Researcher: What surface of the target does the binder cover? The target is a SpoVG family septation protein from Candidatus Pseudoruminococcus: MTITDIVIETEEVQNAKPQRRLAKARIVIDGSLKINDIQILKNNKRMFVEFPCPQGNSSNPYIIPLNRNIRAYIEREIIGKYLSERKWHNDMS

The starting minibinder has 75 residues: MKPKISLDPKKGLEINFDNPNGSEILTDIFALVYEAYKKNGGKISKPQLKSLEILAEFVPSKELEKLVEEIKKKQ

Structure prediction before any mutation:
């Protein structure tokens, strides 16, 4: 199982909670499954992703990798892409 | 509002969750598979089948597992 495409949509919305949404991501897995609306977030300790969930129910996502290693892989690749794009934009400014 | 879902013969399954109201995605996906079957003479493309196999790693459903195995057996 390989992520074949990642697109980052930067969107910084500062809300009242300690978590801050930094961006959204779209991914393609093995060229055949495209998942939109994965969120990239940051709290005081770390950056992480949230898979799509019903409004008001983040503990029950519509879709999430059932295997913990696949979840970690996808999270690492999405966050890595986000940070790489921010470094590129900062270097260009 | 329900997730927007498409099942394309070349690109496979795409799921867009923009502002959904908690509906299960599997019902819509099964309907799309059935319609693809009807449109394509009882066949599902390799990208479509692959996307369903991958989806089974993300959604715990015996019905999805059975559907994937039925498609493999028939094709």
């Amino acid at each position: 199982m390989t992520i074949t495409d990642i697109v980052i949509e930067t969107e910084e919305v500062q809300n009242a909670k300690p978590q801050r949404r930094l961006a959204k991501a779209r991914i393609v897995i093995d060229g055949s499954l495209k998942i939109n609306d994965i969120q990239i977030l940051k709290n005081n300790k770390r950056m992480f992703v949230e898979f799509p969930c019903p409004q008001g129910n983040s503990s029950n996502p519509y879709i999430i990798p059932l295997n913990r290693n696949i979840r970690a892989y996808i999270e690492r690749e999405i966050i890595g892409k986000y940070l790489s794009e921010r470094k590129w934009h900062n270097d260009m400014s | 509002m329900k997730p927007k879902i498409s099942l394309d013969p070349k690109k496979g399954l795409e799921i867009n969750f923009d502002n959904p109201n908690g509906s299960e995605i599997l019902t819509d996906i099964f309907a799309l598979v059935y319609e693809a079957y009807k449109k394509n003479g009882g066949k599902i493309s390799k990208p479509q089948l692959k996307s369903l196999e991958i989806l089974a790693e993300f959604v715990p459903s015996k019905e999805l597992e059975k559907l994937v195995e039925e498609i493999k057996k028939k094709q």

Modeller: It covers a strand edge and a neighbouring hydrophobic patch. The binder's second strand pairs with that edge, while its second helix lies across the patch. All structures and outcomes here are computed predictions, plausible but untested by experiment.

Researcher: In the first trial, where does Glu14Ile/Phe17Arg/Pro47His/Ile54Phe land relative to the start?

Modeller: It is predicted far below, so the start remains the current lead. Binder Glu14 forms a salt bridge with target Lys34, and binder Phe17 rests against target Pro52, Tyr62 and Ile63. Removing the acid and putting charge in place of the ring could both hurt, but the variant has no reliable pose to inspect.

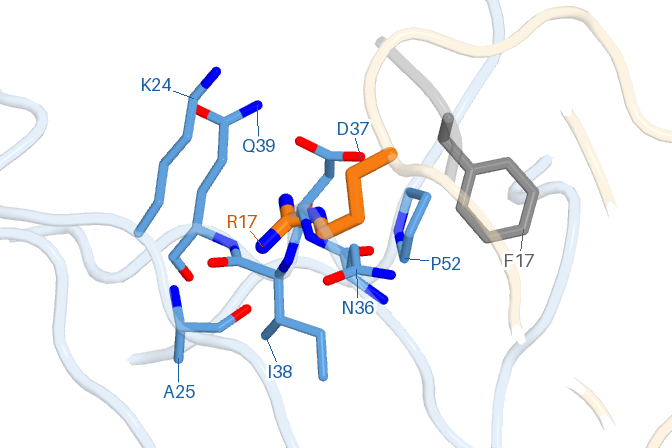
Phe17Arg is overlaid on the earlier pose near target Asn36, Asp37 and Pro52, with the old side chain gray, the new orange and target residues blue. These views use one predicted model apiece and draw its polar contacts as dashes; the discussion ignores those that don't recur across predictions.

Researcher: Is Tyr37Ala/Glu57Gln likely to gain or lose affinity?

Modeller: It is predicted to gain, and it becomes the current lead. Binder position 37 makes no lasting target contact, and Gln57, like the glutamate, touches target Met1 and shares a backbone hydrogen bond with target Leu66. The contacts leave the gain unexplained.

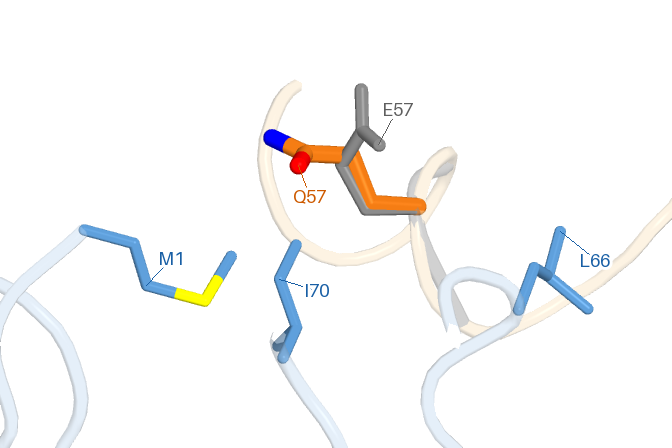
Glu57Gln is shown with target Met1, Leu66 and Ile70.

Researcher: Which way does binding move with Gly22Pro/Lys50Arg?

Modeller: Upward in the prediction, and both are kept. On the binder's second helix, Arg50 adds a salt bridge to target Asp30, which lysine only lay against. On its first helix, Pro22 and Ile25 now settle against target Tyr62. Either gain may outweigh the loss of binder Glu14's salt bridge.

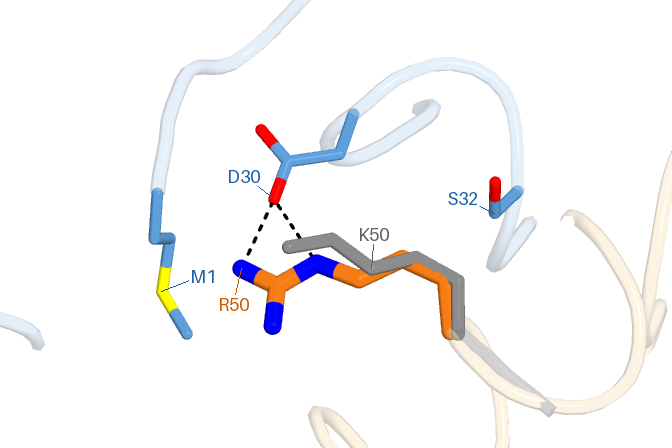
Lys50Arg is shown with target Met1, Asp30 and Ser32.

Researcher: Where does Gly12Ala/Pro47Leu/Phe58Val land against the current lead?

Modeller: It is predicted far below, without a dependable pose. Binder Gly12 and Pro47 only graze the target, whereas Phe58 nestles among target Met1, Ile29, Ile35, Ile63 and Ile74. Valine is probably too small to fill that hydrophobic pocket.

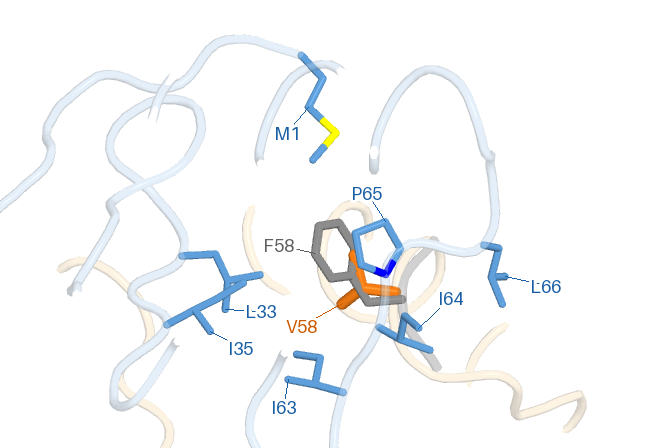
Phe58Val is shown with target Met1, Ile35 and Ile63.

Researcher: Should Leu13Glu/Phe58Trp gain or lose affinity?

Modeller: Neither is expected, and the current lead stays. Binder Trp58 keeps the pocket contacts and adds target Phe51. Binder Glu13 loses leucine's strand pairing, and the pose shifts so that binder Lys4 pairs with target Asn36. The larger ring seems tolerated, though opposing effects could be cancelling.

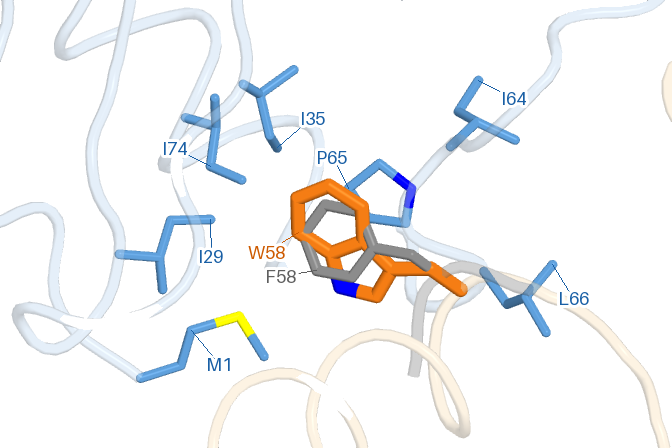
Phe58Trp is shown with target Ile29, Ile35 and Ile74.

Researcher: What direction does binding take with Ile15Leu/Pro20Lys/Ile25Phe?

Modeller: Predicted binding improves, and all three carry forward. Binder Leu15 keeps the strand's hydrogen bonds and adds packing against target Leu33, while binder Phe25 reaches target Ile63 as well as Tyr62. Binder Lys20 hardly meets the target, so fuller hydrophobic coverage is the likelier cause.

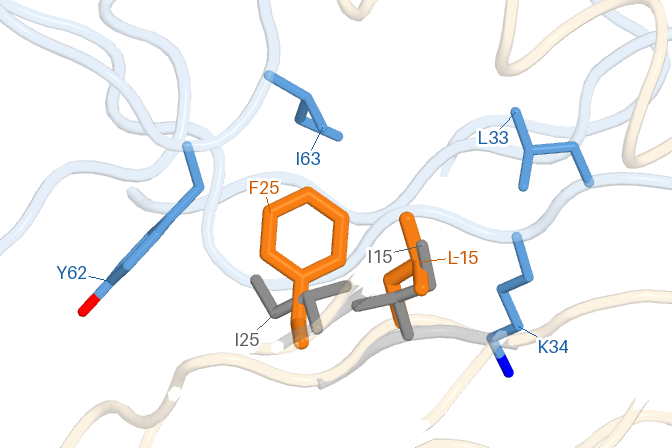
Ile15Leu/Ile25Phe is shown with target Leu33, Tyr62 and Ile63.

Researcher: Where does Asn19Ala/Phe30Ile/Ala56Leu stand?

Modeller: Below the current lead, by prediction. Before and after, binder positions 19 and 30 lack stable target contacts, and 56 just brushes target Leu66. The interface offers no explanation.

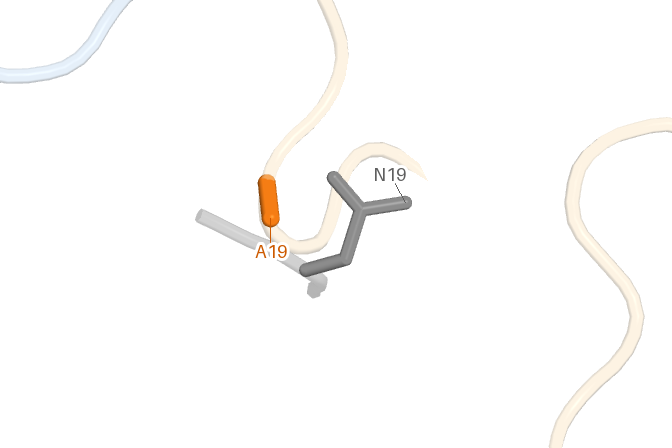
Asn19Ala is shown with no target residue close enough to draw.

Researcher: Is affinity likely to rise or fall with Glu14Pro/Pro47Phe/Arg50Met/Phe58Gln?

Modeller: It is expected to fall sharply, and no convincing pose emerges. Methionine cannot keep binder Arg50's salt bridge to target Asp30, glutamine offers a polar amide to the hydrophobic pocket, and proline suits strands poorly. Any of these could contribute.

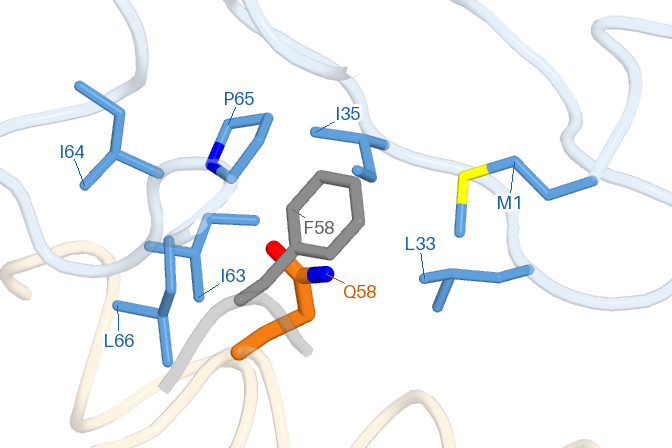
Phe58Gln is overlaid on the earlier pose near target Met1, Ile35 and Ile63.

Researcher: How does binding change with Leu13Ile/Leu15Asn/Phe17Arg?

Modeller: Modelled binding drops steeply. Binder Ile13 preserves leucine's contacts, and Asn15 even adds hydrogen bonds. But Asn15 leaves target Leu33, and binder Arg17 merely skims target Tyr62, losing the ring's packing. Polar groups appear to be poor substitutes on this greasy surface.

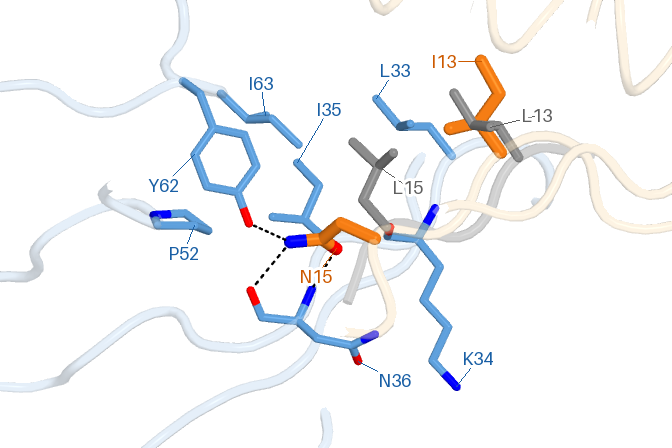
Leu13Ile/Leu15Asn is shown with target Leu33, Asn36 and Tyr62.

Researcher: Where does Glu14Arg/Leu55Asn/Phe58Gln land?

Modeller: Far below the current lead in the prediction, with its placement uncertain. The binder again loses its pocket-filling ring, and Arg14 would put positive charge beside target Lys34. Binder Asn55 also makes the helix face more polar.

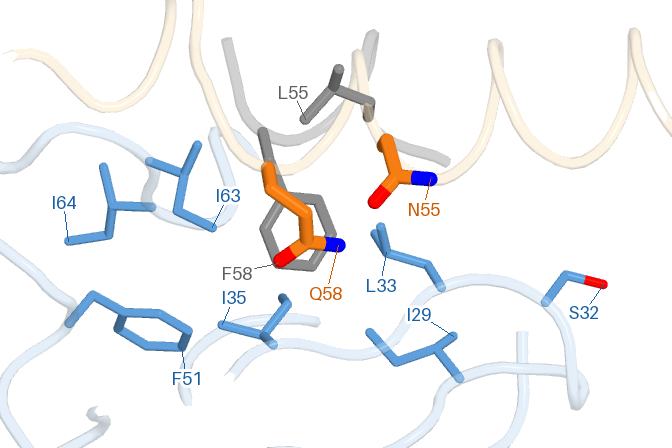
Leu55Asn/Phe58Gln is overlaid on the earlier pose near target Leu33, Ile35 and Ile63.

Researcher: Would Ser6Thr/Asp18Gln/Asn19Ala/Thr27Gln gain or lose affinity?

Modeller: A gain is expected, making this the current lead. In the binder's loop, Gln18 removes a negative charge near target Asp37, plausibly easing repulsion, and Ala19's backbone hydrogen-bonds to target Tyr62. Binder Glu14 regains its salt bridge, Leu15 and Phe17 add packing, and Thr6 and Gln27 stay outside the interface. Asn19Ala also appeared in a losing trial, so its value may depend on context.

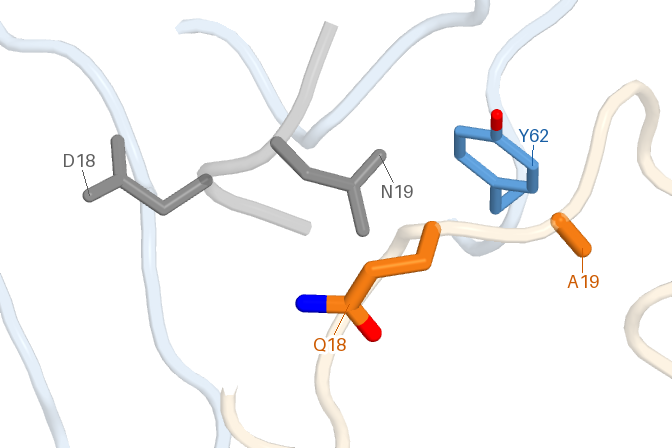
Asp18Gln/Asn19Ala is shown near target Tyr62, with the old binder overlaid on the new pose.

Researcher: Which way does Ala19Asn/Phe58Leu move binding?

Modeller: Strongly downward, as computed. Binder Leu58 keeps a backbone bond to target Ile64 and touches target Pro65, but loses the remaining pocket contacts, suggesting that hydrophobicity without reach is insufficient. Binder Asn19 also trades the bond to target Tyr62 for one to target Gln55, so blame may be shared.

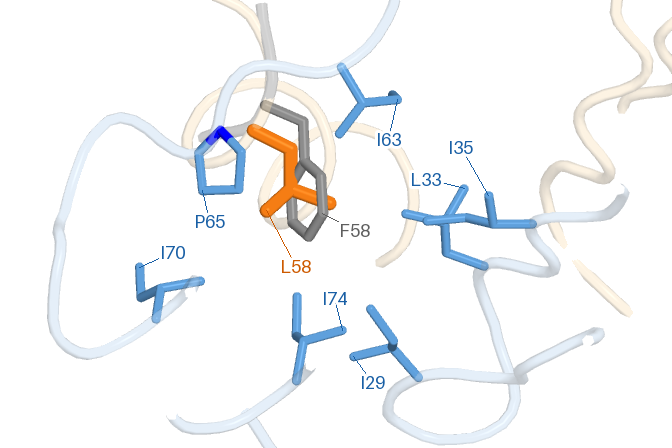
Phe58Leu is shown with target Ile29, Ile35, Pro65 and Ile74.

Researcher: How does Lys11Val/Leu15Val/Ala19Gly compare with the current lead?

Modeller: It is predicted far below. Binder Val15 maintains strand pairing but loses target Leu33 and Ile63, probably because it is shorter. Binder Gly19 loses the bond to target Tyr62, perhaps through added flexibility. Binder position 11 remains peripheral.

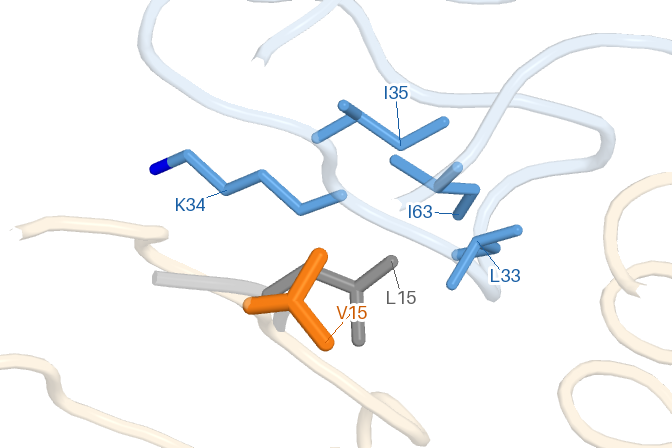
Leu15Val is shown with target Leu33, Ile35 and Ile63.

Researcher: Is Leu15Ile/Lys20Pro/Gln57Glu likely to gain or lose affinity?

Modeller: It is predicted to lose a great deal. All three restore starting residues, and contacts at binder positions 20 and 57 change little. Binder Ile15, like valine, loses target Leu33 and Ile63. Since isoleucine matches leucine in size, branching next to the backbone may be the problem.

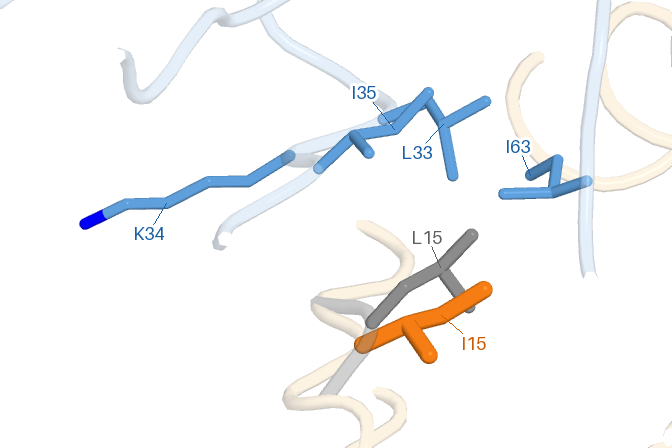
Leu15Ile is shown with target Leu33, Lys34 and Ile63.

Researcher: What direction does binding take with Gly12Asn/Leu15Tyr?

Modeller: Steeply downward, by prediction. Neither new residue holds a target contact, binder Leu13 loses its pairing, and the pose shifts to put the binder's first strand on the target's edge. Tyrosine is probably too bulky for leucine's place.

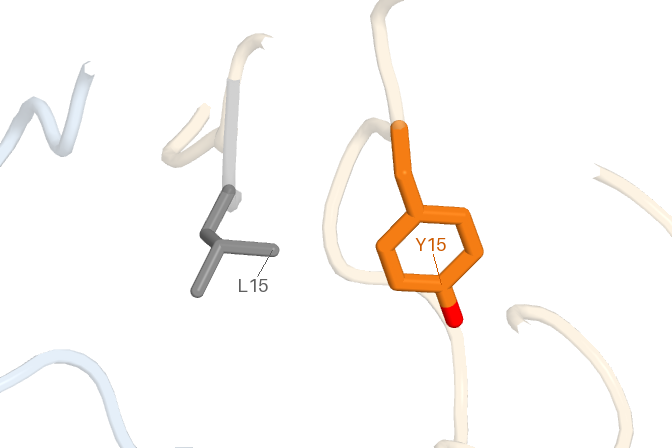
Leu15Tyr is shown with the old binder overlaid on the new pose and no target residue close enough to draw.

Researcher: Where does Ser51Asn/Leu55Trp/Phe58Val land?

Modeller: Far below the current lead, as modelled, with no trustworthy pose. Binder Ser51 fits against target Ser32 and Leu33, and binder Leu55 grazes target Leu33 and Ile63. Larger residues could crowd that face while valine underfills the pocket.

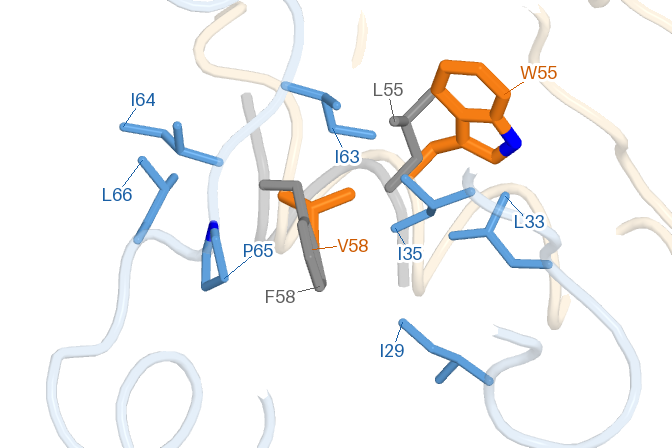
Leu55Trp/Phe58Val is shown with target Leu33, Ile35 and Ile63.

Researcher: Would Lys11Leu/Leu13Phe/Leu15Tyr/Pro47Ile gain or lose affinity?

Modeller: A large loss is expected. Binder Leu11 settles against target Ser32, which binder Ile47 only brushes, but binder Phe13 and Tyr15 lose both packing and backbone bonds. Large rings again seem to disrupt the paired strand.

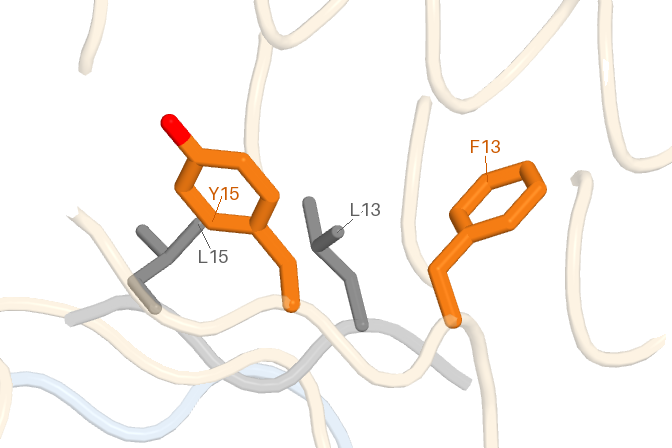
Leu13Phe/Leu15Tyr is shown with the old binder overlaid on the new pose and no target residue close enough to draw.

Researcher: Which way does binding go with Phe17Met/Asn21Met/Val59Ile/Pro60Glu?

Modeller: Predicted binding deteriorates greatly, and the pose is unresolved. Flexible methionine may not replace binder Phe17's ring against target Ile35, Pro52, Tyr62 and Ile63. Glutamate also introduces charge where binder Pro60 meets target Leu66.

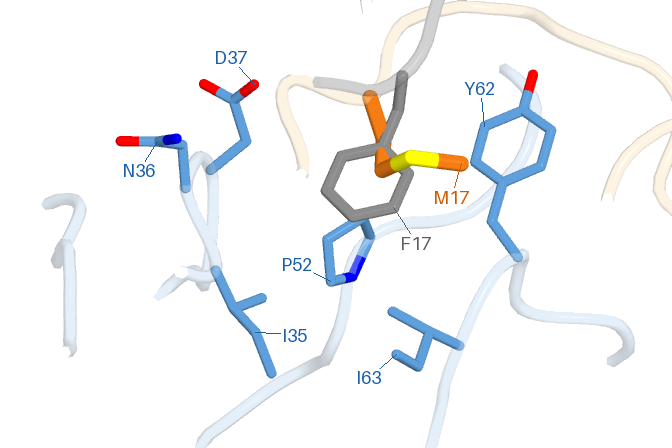
Phe17Met is shown with target Ile35, Pro52, Tyr62 and Ile63.

Researcher: Where does Gly12His/Ala19Tyr/Ile54Phe stand?

Modeller: Far below the current lead in the prediction, although each new residue adds contacts. Elsewhere, binder Glu14 loses its hydrogen bond to target Asn36, and binder Phe17 and Phe25 lose target Ile35 and Ile63, respectively. The extra bulk may disturb the existing fit.

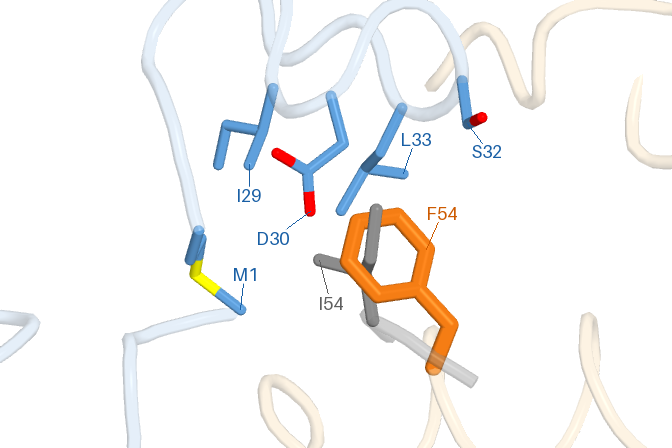
Ile54Phe is shown with target Met1, Ile29 and Leu33.

Researcher: Which design is best overall?

Modeller: The one combining Tyr37Ala/Glu57Gln, Gly22Pro/Lys50Arg, Ile15Leu/Pro20Lys/Ile25Phe and Ser6Thr/Asp18Gln/Asn19Ala/Thr27Gln, predicted to be far better than the start: MKPKITLDPKKGLELNFQAKNPSEFLQDIFALVYEAAKKNGGKISKPQLRSLEILAQFVPSKELEKLVEEIKKKQ

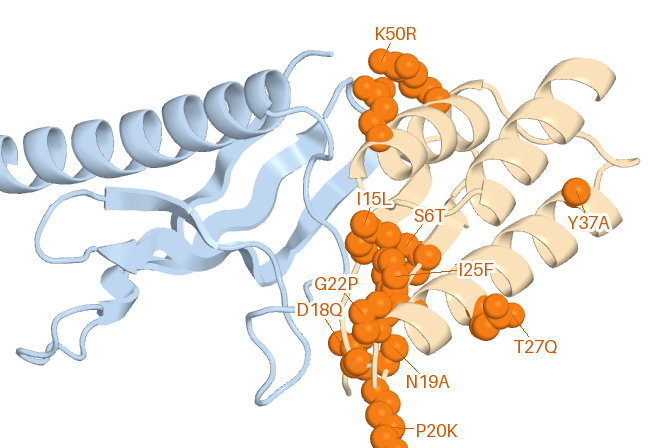
The final complex shows the target in pale blue and the binder in pale orange, with side chains that differ from the start as orange spheres.

Researcher: What does this target want from a binder?

Modeller: The predictions favor a strand paired with target Ser32, Lys34 and Asn36, carrying leucines at binder positions 13 and 15 and glutamate between them. They favor a large aromatic at binder position 58 for the hydrophobic pocket, and binder Phe17, Pro22 and Phe25 around target Tyr62. At the edges, they favor binder Arg50 opposite target Asp30 and an uncharged binder position 18 near target Asp37.

Because replacements come in groups, individual roles are inferences. Still, the predictions argue against smaller or polar residues at binder position 58, losing the ring at 17, and polar, aromatic or beta-branched residues at 15. Added contacts seem to help little when they displace the central packing.